# Fitting a nanobody to a DUF1878 family protein

How can one binder suit a helical surface where charged side chains lie beside aromatic rings? Covering a ring sheds water favorably, but covering a charge is costly without a polar partner. This is the problem posed by the target, a DUF1878 family protein (possibly one domain of it).

Target sequence: MVNTLESLTEPLIRIRLELLYTELLECHPEYNQLSAETDQYFKTLRDALPDQLQHTVFLYEDAQFSLQSILERSIYIQGFKDALQLFSELQNSSI

Starting nanobody: QVQLVESGGGLVQAGDSLRLSCAASGRGFSRYSMGWFRQALGKEREFVAVISGRGGTTYYTDSVKGRFTISRDNAKNTVYLQMNSLKPEDTAVYYCARIGLFSGYRSIEPEAVDYWGQGTQVTVSS

Backbone model:
């Protein structure tokens, strides 16, 4: 069961990640180029596979997105926690 | 803010075809998986079909395989559901859905959806 703080922050983290992703698309030409190339490579491989493997291609793609989403959210949370810890340590050094 | 607007529902007879459309607002449409869910009276909302943003990979619930086809037109920010050989069991409100990128859920789970359409009624009489 997710505690109350995690329940309140979970929607905010999703929104923040969405905004950062949008910023990457708008402001990072190398990310856009690599993303487009990756999409094209994936389509080429998928289209070359037999029909009976198309179901498996979907499951693979979908699972990879879910795994990456879990990791990205975990990294975001940890970076936030680390920043708070650092700030706390700097403030305490003046006491 | 994203809005999803469905159209194309109606009353048809068993064996007929319908095509649902969903127009999406906002930027980045081509990056998002889009799906269709449905809710029959007195039942929970259930997955019907999904099309991925990457390369257009599709997946269907078993009861509609071979009869329904999901497609998308990224230039028009629109996703479609072609429904052939309709059965009375297909009667439901059909919802367009955009699958969130960072939910941690599988795209067939309603929890993965970040925006829902208002729904369009499909009624199939025998």
């Amino acid at each position: 069961m997710v505690n109350t703080l995690e329940s309140l922050t979970e929607p905010l983290i999703r929104i923040r990640l969405e905004l950062l992703y949008t910023e990457l698309l708008e402001c990072h030409p190398e990310y856009n180029q690599l993303s487009a190339e990756t999409d094209q490579y994936f389509k080429t491989l998928r289209d070359a596979l037999p029909d009976q493997l198309q179901h498996t291609v979907f499951l693979y793609e979908d699972a990879q997105f879910s795994l990456q989403s879990i990791l990205e959210r975990s990294i975001y949370i940890q970076g936030f926690k680390d920043a708070l810890q650092l700030f706390s340590e700097l403030q305490n050094s003046s006491i | 803010q994203v809005q999803l607007v469905e159209s194309g529902g109606g009353l048809v007879q068993a064996g007929d075809s319908l095509r649902l459309s969903c127009a999406a607002s906002g930027r980045g449409f081509s990056r998002y998986s889009m799906g269709w869910f449905r809710q029959a009276l007195g039942k929970e909302r259930e997955f019907v079909a999904v099309i991925s943003g990457r390369g257009g990979t599709t997946y269907y619930t078993d009861s509609v395989k071979g009869r329904f086809t999901i497609s998308r037109d990224n230039a028009k920010n629109t996703v479609y559901l072609q429904m052939n050989s309709l059965k009375p069991e297909d009667t439901a409100v059909y919802y367009c859905a955009r699958i969130g990128l960072f939910s941690g859920y599988r795209s067939i789970e309603p929890e993965a959806v970040d925006y829902w359409g208002q729904g369009t009624q499909v009624t199939v009489s025998s």

None of these binders has been made or assayed; all structures and outcomes are computed.

Numbering is sequential along each chain, with no antibody scheme applied. Binder residues are spelled out (arginine 31), while target residues take three-letter names (Tyr21). CDR1, CDR2 and CDR3 are the binder's recognition loops. Each variant is built on and compared with the baseline, the best design so far.

## Glycine 104 to tyrosine, arginine 106 to phenylalanine

In CDR3, the glycine backbone hydrogen-bonds to target Ser66 and Ser69, while the arginine lies against Ala63 and forms a salt bridge with Asp62. What do two aromatic rings do here?

The variant ranks lower and is dropped. It has no reliable modelled placement, so contacts cannot explain why.

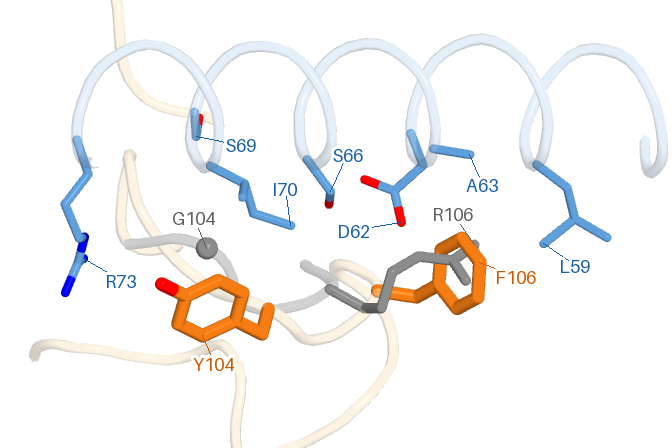
Glycine 104 to tyrosine and arginine 106 to phenylalanine, with old side chains gray, new ones orange, and target residues including Asp62, Ser66 and Ser69 blue. The close-ups each come from a single predicted structure, whose polar contacts are dashed; the description keeps to bonds found in a majority of the models.

## Phenylalanine 102 to leucine

This CDR3 ring nestles among target Leu17, Glu18, Tyr21 and Glu72. Can leucine stand in?

Predicted binding is weaker, so phenylalanine stays. The new pose is uncertain, but a smaller side chain plausibly covers too little of this surface.

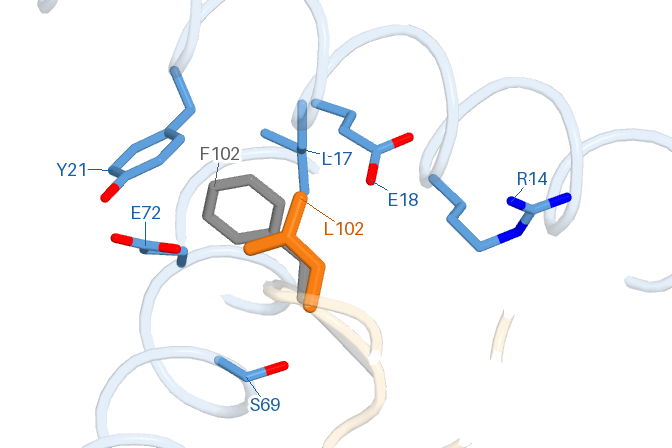
Phenylalanine 102 to leucine, with target Leu17, Glu18, Tyr21 and Glu72.

## Glycine 55 to proline

This CDR2 glycine hydrogen-bonds to target Arg46 through its backbone. How does rigid proline fare?

It ranks about level and is not adopted. Proline keeps the bond and meets Phe42, but losses elsewhere, including arginine 27's salt bridge to Glu26, may offset that.

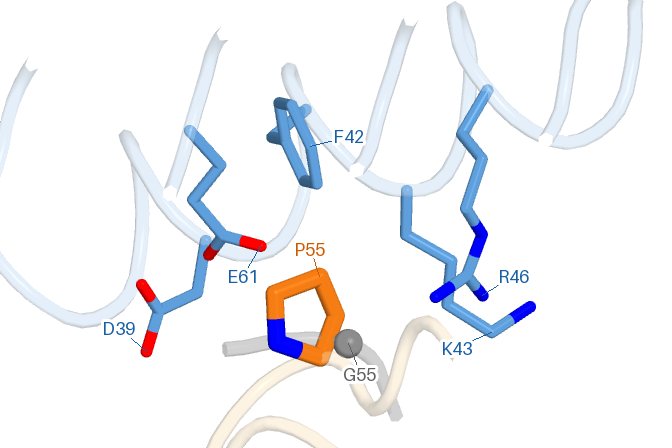
Glycine 55 to proline, near target Phe42 and Arg46.

## Arginines 31 and 106 to histidine

Arginine 31 in CDR1 pairs with target Asp39, hydrogen-bonds to Tyr21 and Ser35, and touches Leu25. Arginine 106 pairs with Asp62. Can histidines do these jobs?

The variant underperforms in silico and is discarded. No dependable pose emerges. Shorter, mostly neutral histidine may pair poorly with the acids, though neither substitution can be singled out.

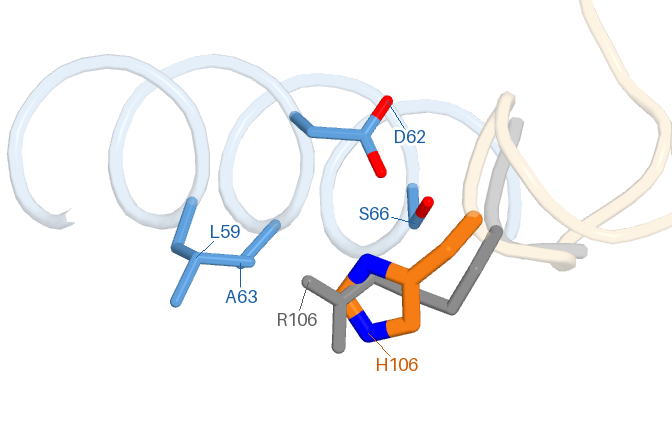
Arginine 106 to histidine, near target Asp62 and Ala63.

## Arginine 31 to tyrosine

What if only arginine 31, the partner of target Asp39, changes, this time to tyrosine?

The substitution is predicted to be harmless, and the baseline stands. Tyrosine gives up the polar bonds and rests on Thr22 and Leu25, suggesting that packing can compensate.

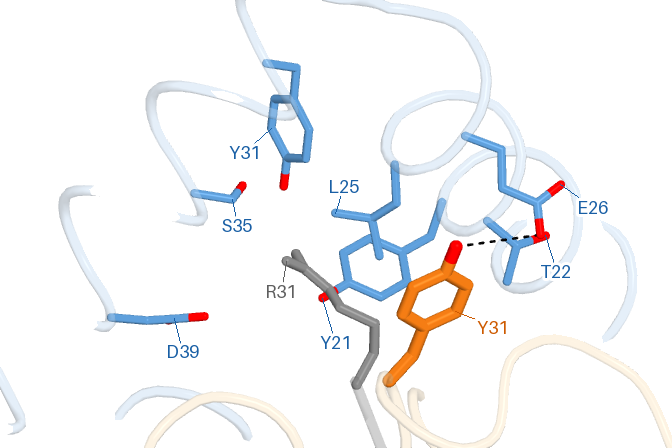
Arginine 31 to tyrosine, with target Thr22, Leu25 and Asp39.

## Leucine 101 to methionine

This CDR3 leucine leans on target Tyr21. Does a more flexible side chain matter?

Predicted binding is essentially unchanged, and leucine stays. Methionine meets the same ring, apparently doing the same job.

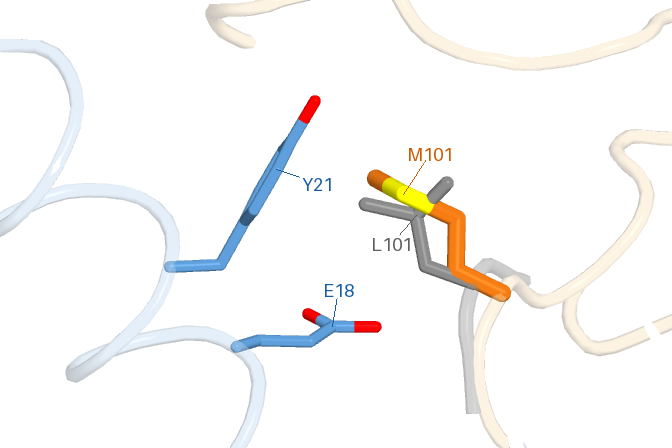
Leucine 101 to methionine, beside target Glu18 and Tyr21.

## Glycine 55 to threonine

Glycine 55 offers only its backbone bond to target Arg46. What comes of adding threonine's small polar side chain?

This variant outperforms the baseline in silico and replaces it. Threonine keeps the backbone bond, fits against Phe42, Lys43 and Glu61, and hydrogen-bonds to Glu61. Combining packing with a hydroxyl probably distinguishes it from proline.

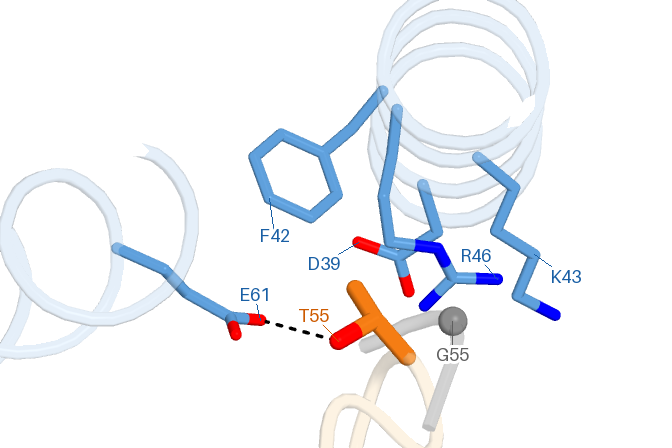
Glycine 55 to threonine, among target Phe42, Lys43, Arg46 and Glu61.

## Tyrosine 32 to histidine, tyrosine 59 to proline

Tyrosine 32 in CDR1 hydrogen-bonds to target Glu18, and tyrosine 59 in CDR2 covers His55 and Phe58. What follows when both change?

The variant ranks far lower and is dropped. Histidine finds no lasting partner, proline reaches only Phe58, and binder positions 50, 52 and 57 lose contacts. Proline may distort CDR2, although its effect is not isolated.

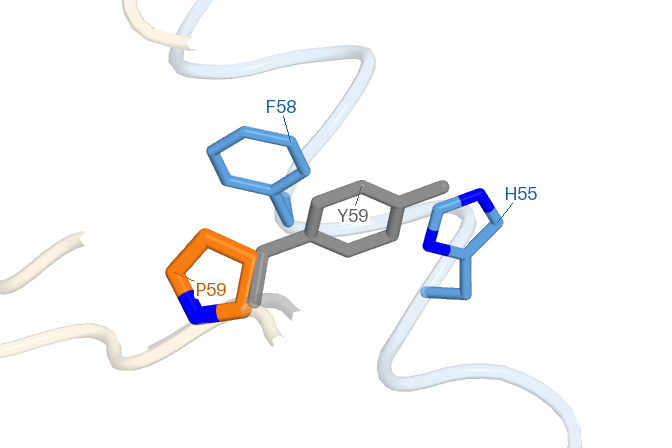
Tyrosine 59 to proline, beside target His55 and Phe58.

## Arginine 54 to asparagine

This CDR2 arginine forms a salt bridge with target Asp39 and touches Phe65. Can neutral asparagine serve?

The two designs roughly tie, so arginine remains. Asparagine only grazes Tyr21, Asp39 and Lys43, which suggests that the salt bridge brings little net benefit.

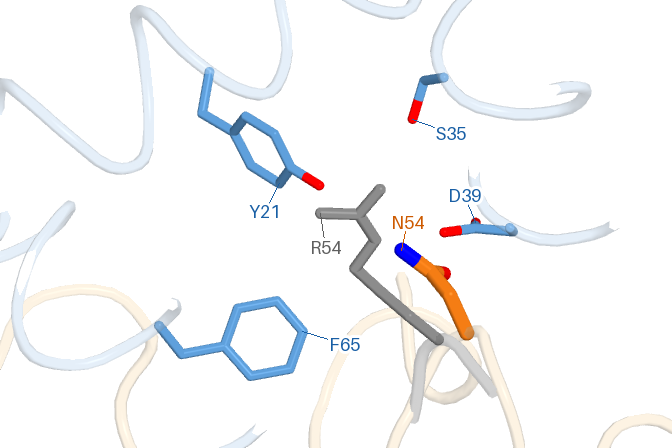
Arginine 54 to asparagine, with target Tyr21, Asp39 and Phe65.

## Arginine 27 to glutamate, leucine 101 to valine

Arginine 27 in CDR1 pairs with target Glu26, while leucine 101 contacts Tyr21. How does a charge reversal combine with a shorter side chain?

The pair is predicted to be harmful and is not kept. Glutamate makes no stable contact, and valine leaves Tyr21, just brushing Ser69. Either loss could be responsible.

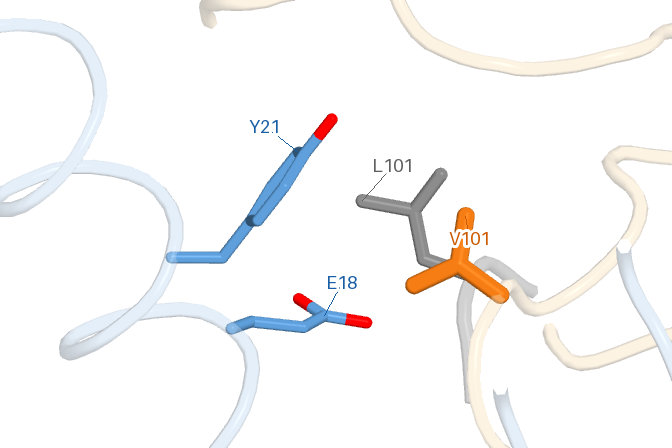
Leucine 101 to valine, near target Glu18 and Tyr21.

## Threonine 57 to serine, phenylalanine 102 to proline

Threonine 57 in CDR2 hydrogen-bonds to target Arg46 and Glu61 and touches Phe58. Phenylalanine 102 fills the patch around Tyr21. What happens when both shrink?

The result is inferior by the score, and the baseline holds. Serine retains the hydrogen bonds without the packing, while proline contacts only Ser69. Losing the ring is a likely contributor, given the earlier leucine result.

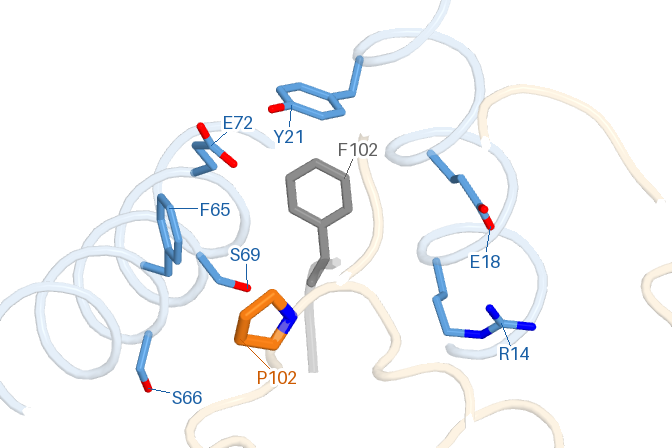
Phenylalanine 102 to proline, with target Glu18, Tyr21, Ser69 and Glu72.

## Arginine 54 to leucine

Can leucine take arginine's place against target Asp39 and Phe65?

It underperforms in silico and is set aside. Leucine merely skims Asp39 and Glu61. Since asparagine is tolerated without a salt bridge, the likelier trouble is a nonpolar group among acids.

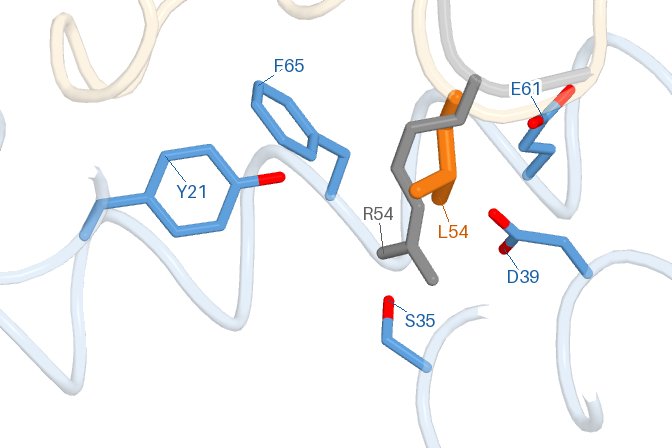
Arginine 54 to leucine, near target Asp39, Glu61 and Phe65.

## Tyrosine 59 to methionine, leucine 101 to asparagine

The tyrosine lies across target His55 and Phe58, and the leucine against Tyr21. How do methionine and asparagine compare?

Predicted binding is about the same, and neither is carried forward. Methionine preserves both contacts, so position 59 apparently needs no ring. Asparagine trades Tyr21 for a backbone hydrogen bond to Glu18.

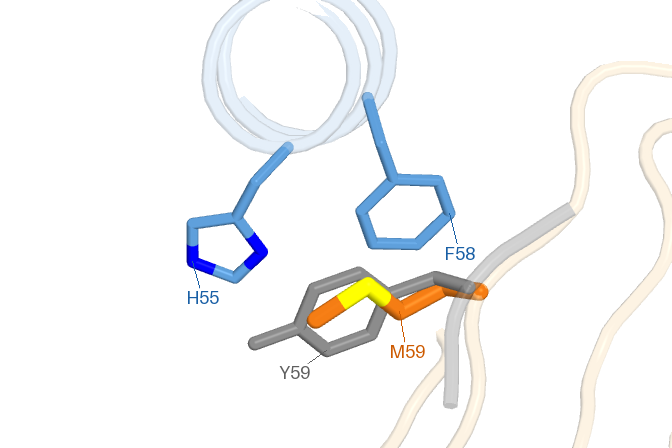
Tyrosine 59 to methionine, beside target His55 and Phe58.

## Threonine 55 to tyrosine, glycine 104 to leucine

The threonine hydrogen-bonds to target Glu61, and the glycine backbone to Ser66 and Ser69. What does bulk at both positions do?

The variant ranks lower, leaving the baseline in place. Tyrosine still packs but lacks the Glu61 bond. Leucine loses both serine bonds and scarcely reaches Ile70, while neighboring CDR3 contacts shift. Lost hydrogen bonds at either site could explain the decline.

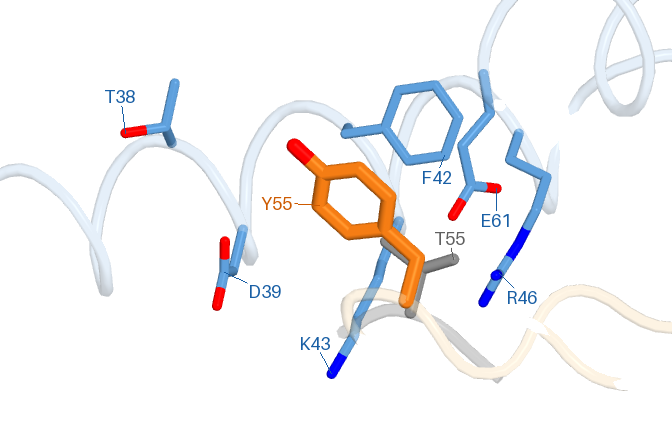
Threonine 55 to tyrosine, among target Asp39, Phe42, Lys43 and Glu61.

## Serine 52 to leucine

This CDR2 serine hydrogen-bonds to target Glu61. What if a hydrocarbon side chain replaces it?

Predicted binding is stronger, and leucine joins the baseline. It settles against Phe58 and Glu61, where burying nonpolar surface seems to outweigh the lost bond.

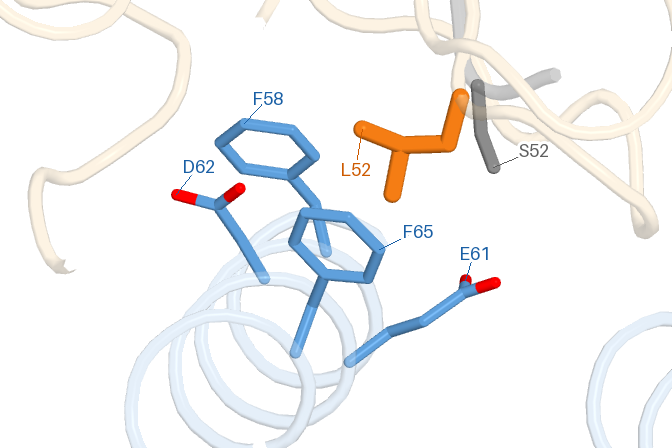
Serine 52 to leucine, with target Phe58, Glu61 and Phe65.

## Arginine 106 to asparagine

The arginine now hydrogen-bonds to the backbone of target Leu59, besides pairing with Asp62 and touching Ala63. Is a short amide enough?

This substitution is predicted to be harmful, so arginine stays. Asparagine hardly reaches Asp62, and binder positions 103 and 104 lose backbone bonds to Ser69 and Ser66, respectively. Arginine's reach and charge probably steady the loop.

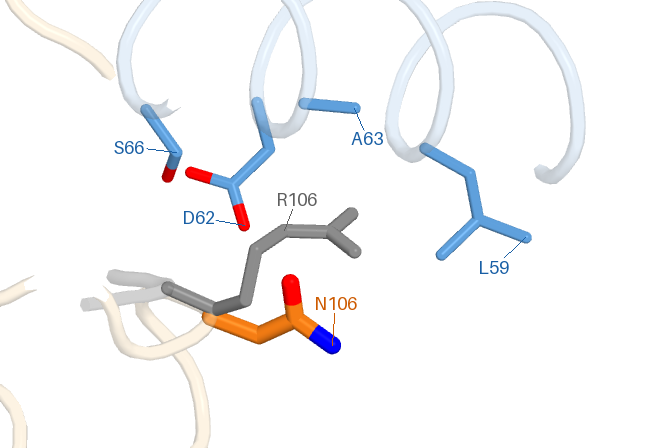
Arginine 106 to asparagine, near target Leu59, Asp62 and Ala63.

## Glycine 28 to leucine, tyrosine 32 to serine

In CDR1, the glycine has no persistent target contact, while the tyrosine touches and hydrogen-bonds to Glu18. What does redistributing their bulk do?

The variant is superior by the score and becomes the baseline. Leucine lies against Glu18 and Tyr21, while serine has no regular partner. The new packing may be responsible, but neither substitution is tried alone.

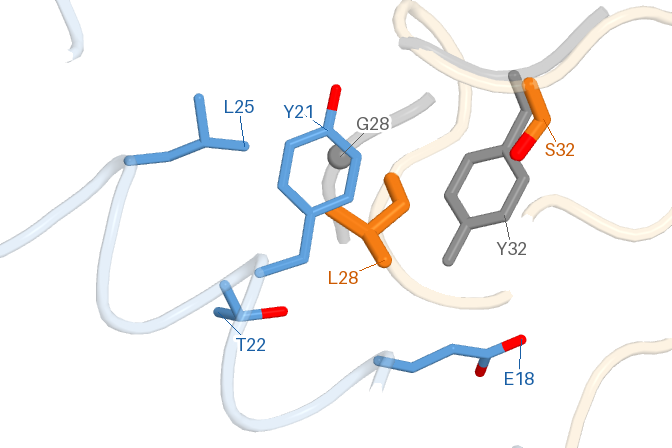
Glycine 28 to leucine and tyrosine 32 to serine, near target Glu18 and Tyr21.

## Threonine 57 to aspartate

Threonine 57 links target Arg46 and Glu61 by hydrogen bonds and rests on Phe58. How does a negative charge fare here?

Predicted binding is far weaker, and threonine stays. Aspartate gains a salt bridge with Arg46 but leaves Phe58 and sits close to Glu61. Repulsion between the acids probably outweighs the new attraction.

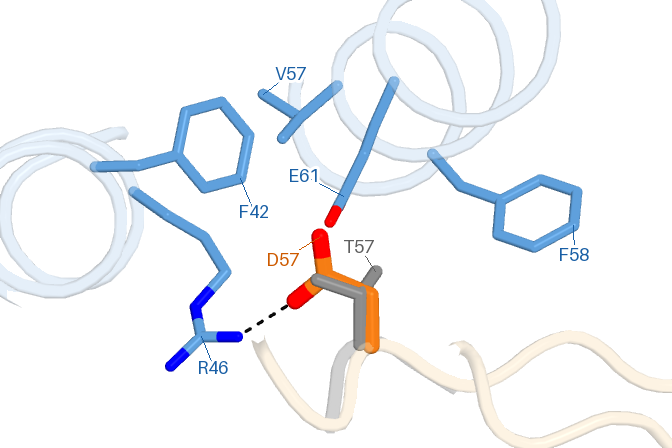
Threonine 57 to aspartate, with target Arg46, Phe58 and Glu61.

## What this target wants from a binder

The best design carries glycine 28 to leucine, tyrosine 32 to serine, serine 52 to leucine and glycine 55 to threonine. It ranks far higher than the start, with a confidently predicted interface.

Final sequence: QVQLVESGGGLVQAGDSLRLSCAASGRLFSRSSMGWFRQALGKEREFVAVILGRTGTTYYTDSVKGRFTISRDNAKNTVYLQMNSLKPEDTAVYYCARIGLFSGYRSIEPEAVDYWGQGTQVTVSS

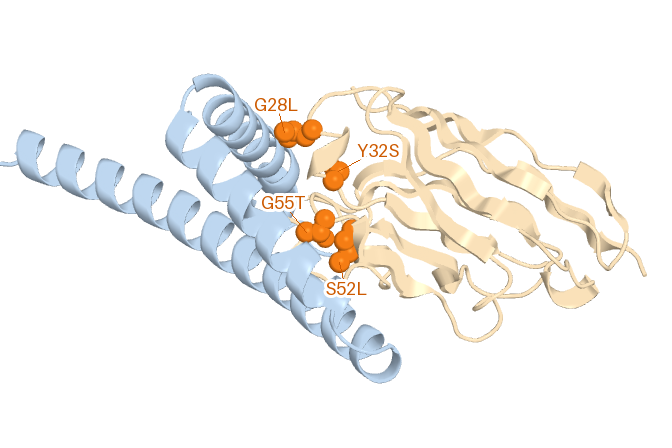
The final complex, with the target pale blue, the binder pale orange and side chains that differ from the start as orange spheres.

The predictions favor nonpolar cover for the target's rings: phenylalanine 102 and possibly leucine 28 at Tyr21, and leucine 52 with tyrosine or methionine 59 at Phe58. They also favor well-matched partners for its charges: arginine 106 for Asp62, threonines 55 and 57 for Arg46 and Glu61, and a polar residue at 54 near Asp39. Binder positions 31 and 101 allow some variety.

The models argue against an acid at binder position 57, leucine at 54, and shorter side chains at 102 or 106. Proline at 59 and bulk in place of glycine 104 also look best avoided, though that evidence comes only from paired substitutions.